Tuning a minibinder against O-acetyl-ADP-ribose deacetylase

The surface covered on this bacterial O-acetyl-ADP-ribose deacetylase is part helix and part loop. The helices present charged side chains, while the loops offer hydrophobic patches and exposed backbone.

Target sequence: MGSREKIEIVKGDITEMEVDAIVNAANTSLFLGSGVAGAIRKKGGDVIQAECDKLGPVPLGEAVVTGAGNLKAKYVIHAAGMHLGGSVSEDSLRKATKNSLLRAEEKGVKTIAFPAIGTGIGGFPVERCAEVMIDTVLEHLDGESSIEKVYFVLFDDAAFSVFKRYLDQKK

Starting binder: PPFPEIYEILQELMERYVAKGKEGLRELVEILKRRVEVYKDDEENKELIEEIKKHIEDFEKQLQ

A model of the two together, with the target as the first chain:
Amino acid sequence: MGSREKIEIVKGDITEMEVDAIVNAANTSLFLGSGVAGAIRKKGGDVIQAECDKLGPVPLGEAVVTGAGNLKAKYVIHAAGMHLGGSVSEDSLRKATKNSLLRAEEKGVKTIAFPAIGTGIGGFPVERCAEVMIDTVLEHLDGESSIEKVYFVLFDDAAFSVFKRYLDQKK
Amino acid sequence: PPFPEIYEILQELMERYVAKGKEGLRELVEILKRRVEVYKDDEENKELIEEIKKHIEDFEKQLQ
């Protein structure tokens, strides 16, 4: 199966995904306040925040793993692409995406789900987010990887269409 | 500036851990000490770090 064929764009709620790991759009403080992070805390439970309290803060662009509490996933991978109250850059988004994949490999994760990191409160352009994240995932999958399936789970139609269109342009 | 978001994190940490009694307070002290160490050379957060150190001292007295 080619790298592109391992990627699927899904419209839905990432917290409902039954996968080995879901990725949180985290900040470097590892405080789960709003957006995807808030939903993870609400549905997964405060135990996820309690693990984060002991792991944080982390350097910009890093990713760290916690359990998933009451979520269907096995792990949450917290991709710290921004400071609290800040926004991602292309560089921090690329690093956070790559580091999330590396943490997934270390845990033997076969299936992983990503949100659109940085497009919520941070306001990072969805089109550029899709380009950076999908390209990073493709590059990783083209190398040695045990990951079998990567989902991009988008909450709204606009983001879904952008990610789907960009992926369709890839061979 | 450093400051409304980080202060809100500290308030939320204190609320969650203080509510757990002495065991929670012990955990909070360790979490706060980690924050002090991580930010020790951060000039923008210097006053906040000193405030956190004062909280650590007060909490450690309560644990004696």

The binder's first helix runs across target L84, F31, R41 and D53, and its second follows the target stretch from D53 to P57. Nothing here is measured in a laboratory: every structure and every effect comes from computational prediction. Each design is compared with the reference, the best design so far.

1. Problem: Binder R16 forms a salt bridge with target D53, near the like charge of target R41. Binder R35 hydrogen-bonds to the target backbone at D53 and G56 and rests on P57. What does R16Y+R35T do? Solution: Predicted affinity falls sharply, and no reliable pose emerges. Losing the arginines' polar contacts is a likely cause, though the two swaps cannot be separated.

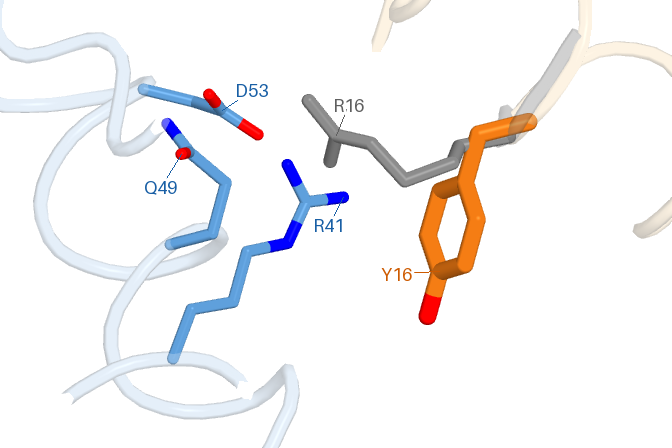
R16Y overlaid on the reference pose, with the old side chain gray, the new one orange, and target R41, Q49 and D53 blue. The close-ups each come from a single predicted structure, whose polar contacts are dashed; the text goes by what most predictions agree on, which may be fewer bonds.

2. Problem: Binder I6 grazes target L84, R35 bonds to the target backbone, and V38 lies against target P57. How does I6V+R35K+V38K fare? Solution: It is predicted to be highly deleterious, leaving the binder's placement uncertain. Lysine may fail to reproduce arginine's hydrogen bonds, or may suit the proline surface poorly.

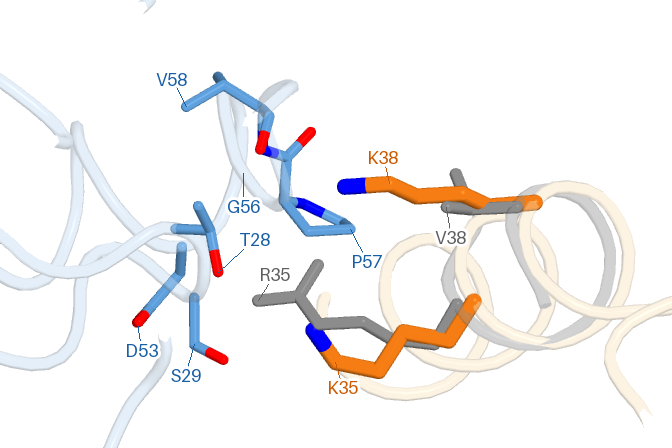
R35K+V38K overlaid on the reference pose, beside target D53, G56 and P57.

3. Problem: Binder R16 pairs with target D53, which binder I31 just brushes. What follows from R16K+I31V? Solution: The pair is expected to reduce affinity greatly. There is no dependable pose, but both side chains shorten, so reach may matter.

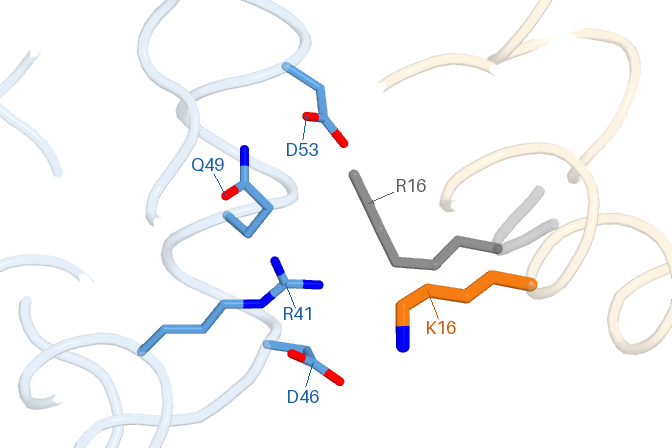
R16K overlaid on the reference pose, near target R41 and D53.

4. Problem: Binder R35 engages the target backbone and P57. What happens with R35Y alone? Solution: It is predicted to impair binding, and the pose is uncertain. Tyrosine probably cannot replace a guanidinium group, which can donate hydrogen bonds to several carbonyls at once.

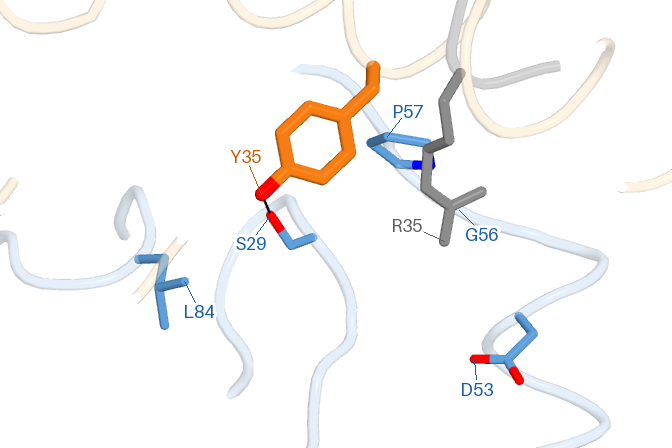
R35Y beside target D53, G56 and P57.

5. Problem: Early in the first helix, binder E5 rests on target L84 and binder I6 skims it. What about E5L+I6Y? Solution: Predicted affinity rises, and this design becomes the reference. L5 has no steady contact, but Y6 lies against target L84 and hydrogen-bonds to its backbone. Binder F3 also gains target V58 and P59, and binder P4 meets target H83. This broader coverage may explain the gain.

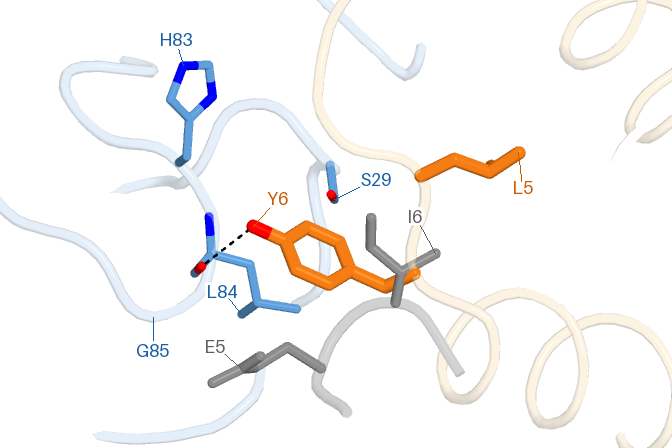
E5L+I6Y near target H83, L84 and G85.

6. Problem: Binder Y6 holds target L84, and binder E12 forms a salt bridge with target R41. Where does Y6D+E12D lead? Solution: It is predicted to be neutral, so the reference stays. D6 only grazes target L84, and D12 only grazes target F31. Either the lost contacts matter little or the swaps offset each other.

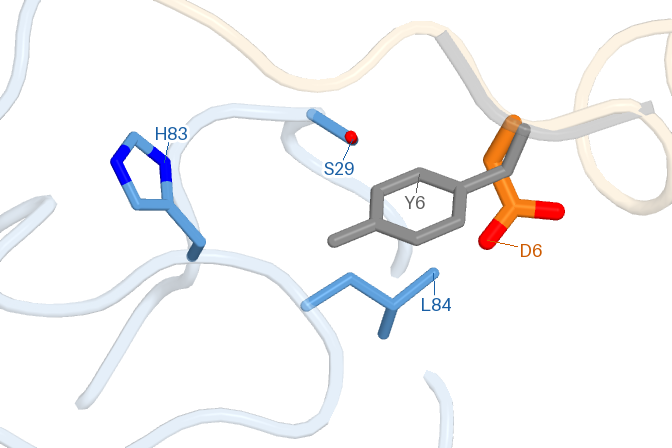
Y6D near target S29, H83 and L84.

7. Problem: Binder F3, in a loop, covers target P57, V58 and P59, while R35 bonds to the target backbone. What does F3R+R35K bring? Solution: It is predicted to be severely damaging, with no trustworthy pose. Every design replacing R35 has suffered, which casts suspicion on R35K without clearing F3R.

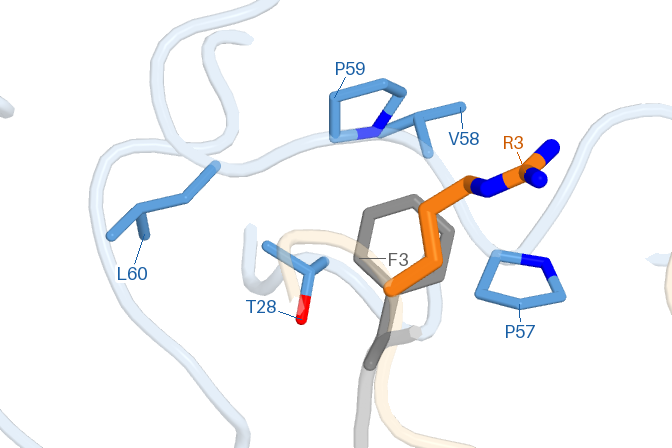
F3R beside target P57, V58 and P59.

8. Problem: Binder Y6 contacts target L84, I9 contacts target F31 and L84, and R16 pairs with target D53. How does Y6P+I9N+R16K compare? Solution: Predicted affinity falls steeply, and the binder cannot be placed reliably. Proline may disturb the helix, asparagine removes hydrophobic surface, and lysine may weaken the salt bridge.

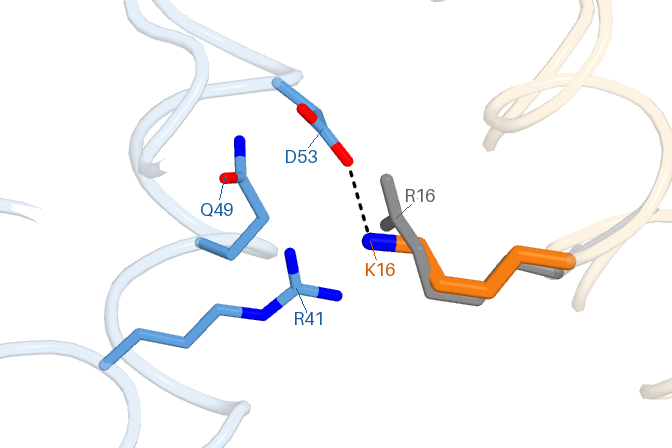
R16K with target R41, Q49 and D53.

9. Problem: Binder E12 pairs with target R41. What does E12D do by itself? Solution: It is expected to enhance affinity and is carried forward. D12 keeps the salt bridge and also sits against target F31. The shorter acid may fit more snugly, although that depends on context, since it made no such bridge alongside Y6D.

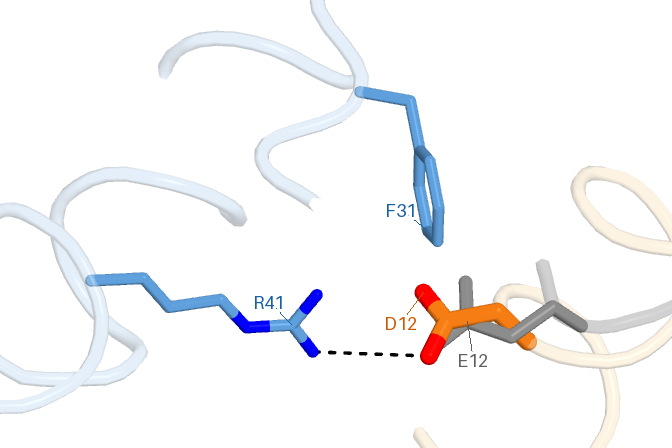
E12D with target F31 and R41.

10. Problem: On the second helix, binder I31 leans on target D53 and V38 on target P57. What comes of I31R+V38Y? Solution: It is predicted to impair binding severely. Y38 keeps target P57 and bonds to the backbone of target V58, but R31 presses against target D53 and the positive K54, and binder R35 loses its bond to target G56. Repulsion and that lost bond plausibly outweigh the additions.

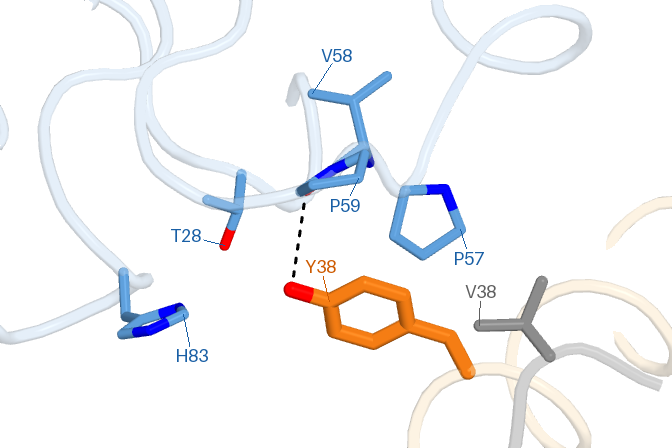
V38Y beside target P57, V58 and P59.

11. Problem: Binder E27, on the second helix, forms a salt bridge with target K54. What is the effect of E27K? Solution: The swap is predicted to be strongly deleterious. No clear pose results, probably because an attractive charge pair becomes a repulsive one.

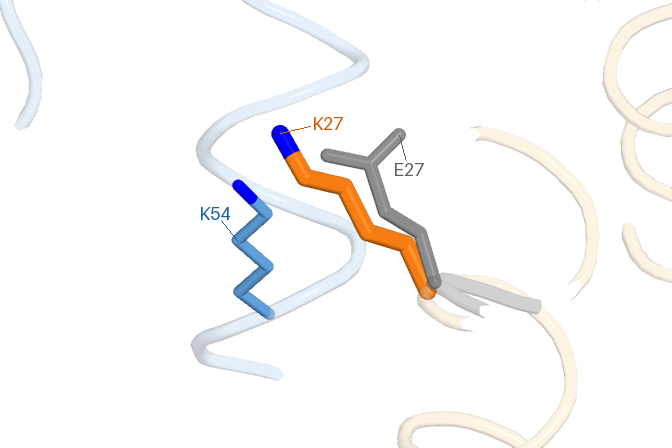
E27K overlaid on the reference pose, next to target K54.

12. Problem: Binder L13, on the first helix, sits against target D53. How does L13V do? Solution: Predicted affinity falls a long way. V13 scarcely reaches target D53, and binder D12 loses contact with target F31. Leucine's length seems to support both its own packing and its neighbour's.

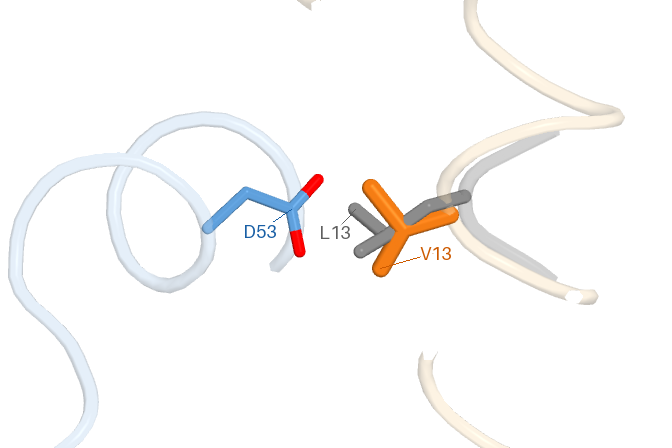
L13V next to target D53.

13. Problem: Binder F3 now touches target T28, P57, V58 and H83, and Y6 holds target L84. What does F3N+Y6D change? Solution: It is predicted to be tolerated, without a gain, and the reference stands. Both new residues merely brush target L84, suggesting that these aromatic contacts are dispensable here.

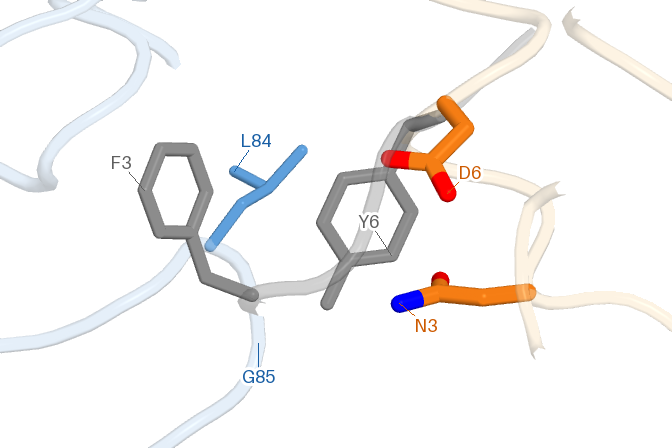
F3N+Y6D near target L84 and G85, with the old binder overlaid on the new pose.

14. Problem: Binder I31 and V38 still meet target D53 and P57, respectively. What about I31R+V38I? Solution: It is expected to reduce affinity markedly, and the pose is unresolved. I31R, shared with design 10, is the likelier cause, but it is never tested alone.

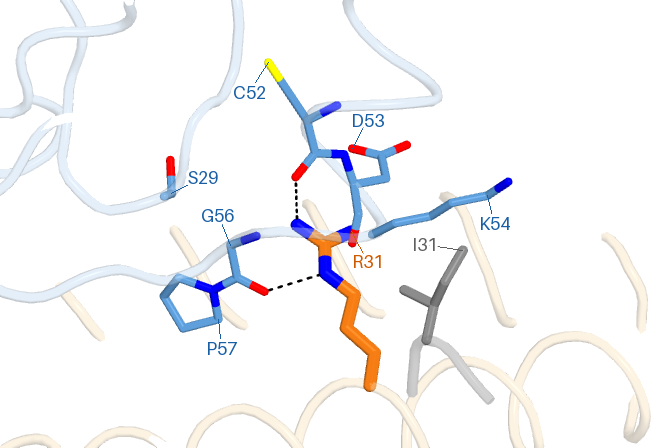
I31R near target D53, K54 and G56.

15. Problem: Binder Q11, on the first helix, has no steady contact with the target. Does Q11R matter? Solution: It is predicted to be beneficial and joins the reference. R11 makes no lasting contact either, so the contacts do not explain the gain.

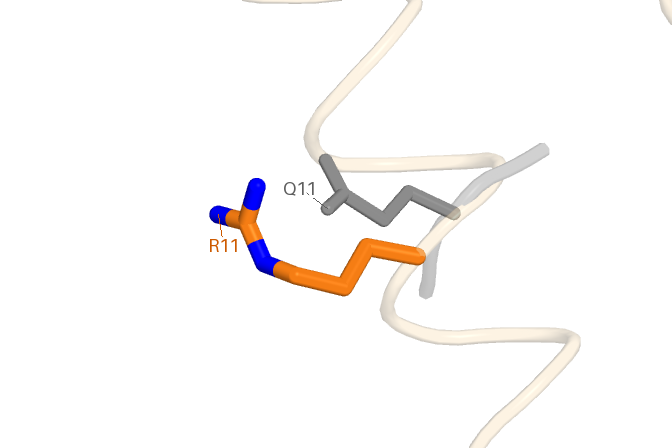
Q11R, with no target residue near enough to draw.

16. Problem: Binder I9 touches target F31 and L84, while D12 touches target F31 and pairs with target R41. How does I9F+D12A turn out? Solution: It is predicted to be very damaging and yields no reliable pose. Phenylalanine may crowd the patch, and alanine cannot form the salt bridge.

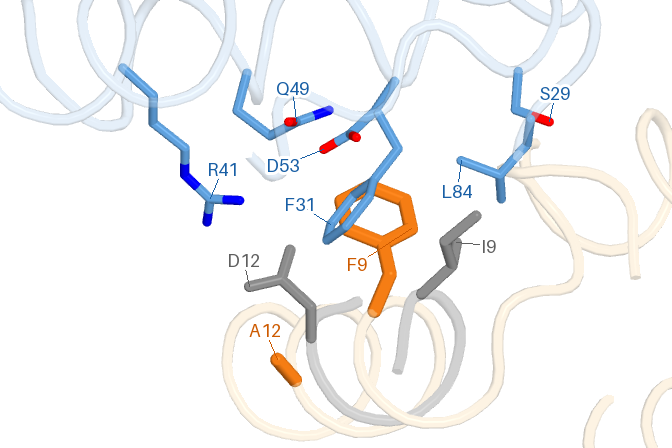
I9F+D12A overlaid on the reference pose, with target F31, R41 and L84.

17. Problem: Binder I9 spans target F31 and L84, E27 pairs with target K54, and binder E51, on the third helix, has no steady target contact. What does I9V+E27D+E51Y give? Solution: It is predicted to improve binding, and all three swaps are kept. V9 retains only target F31, D27 hardly reaches target K54, and Y51 stays off the interface. These thinner contacts do not account for the result, and no single swap can be credited.

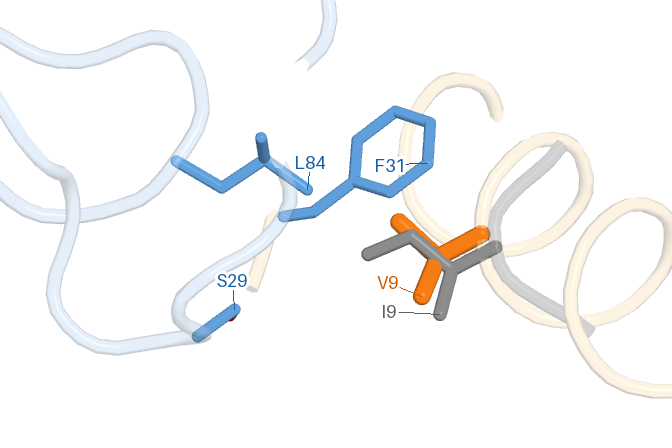
I9V near target S29, F31 and L84.

18. Problem: Neither binder V18, on the first helix, nor binder N45, in a loop, steadily touches the target. What results from V18T+N45K? Solution: The pair is predicted to be advantageous and is kept. Neither new residue engages the target, but binder Y6 regains packing with target L84 and binder I31 gains target K54. The effect may be indirect.

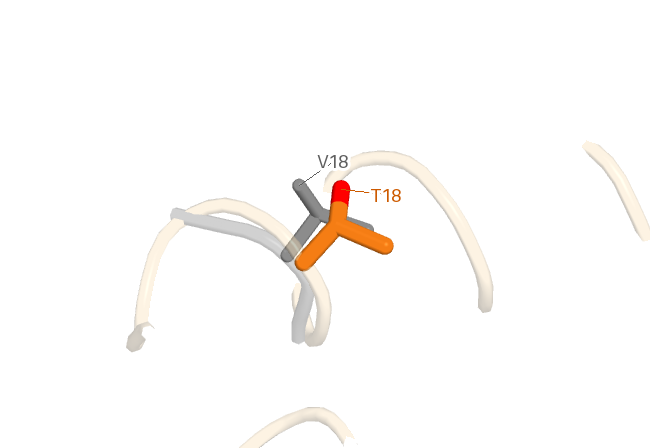
V18T, with no target residue close enough to show.

Design 18 is the best overall, with a confidently modelled interface and predicted binding far better than at the start. It carries E5L+I6Y+I9V+Q11R+E12D+V18T+E27D+N45K+E51Y.

Final binder: PPFPLYYEVLRDLMERYTAKGKEGLRDLVEILKRRVEVYKDDEEKKELIEYIKKHIEDFEKQLQ

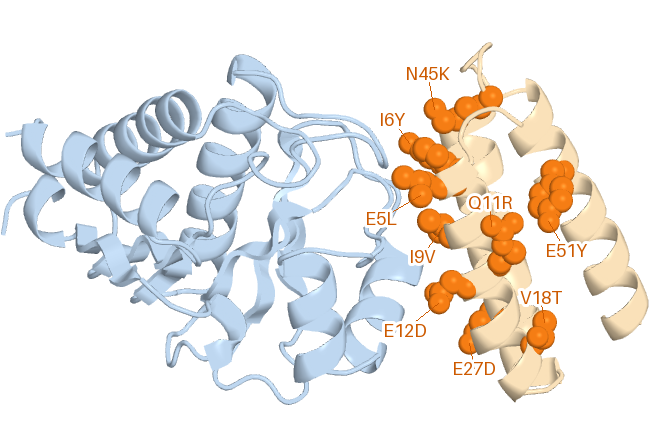
The final complex, with the target pale blue, the binder pale orange, and side chains that differ from the start as orange spheres.

What, then, does this target want? The predictions favor preserving the grip on target D53 through P57. Binder R16 supplies the salt bridge, L13 and I31 supply aliphatic packing, and R35 bonds to the backbone. Single swaps support L13 and R35 directly, whereas the evidence for R16, I31 and the small hydrophobic V38 comes from combinations. Binder Y17, R34 and Y39 also contact this stretch but are untested.

Around that core, the predictions favor aspartate at binder position 12, facing target F31 and R41, a modest aliphatic residue at binder position 9, and an acid at binder position 27. Aromatics at binder positions 3 and 6 appear optional, and swaps away from the interface can help. The predictions disfavor positive charge beside target K54, shortening binder L13, and replacing binder R16 or R35, even in designs where lysine preserves the charge.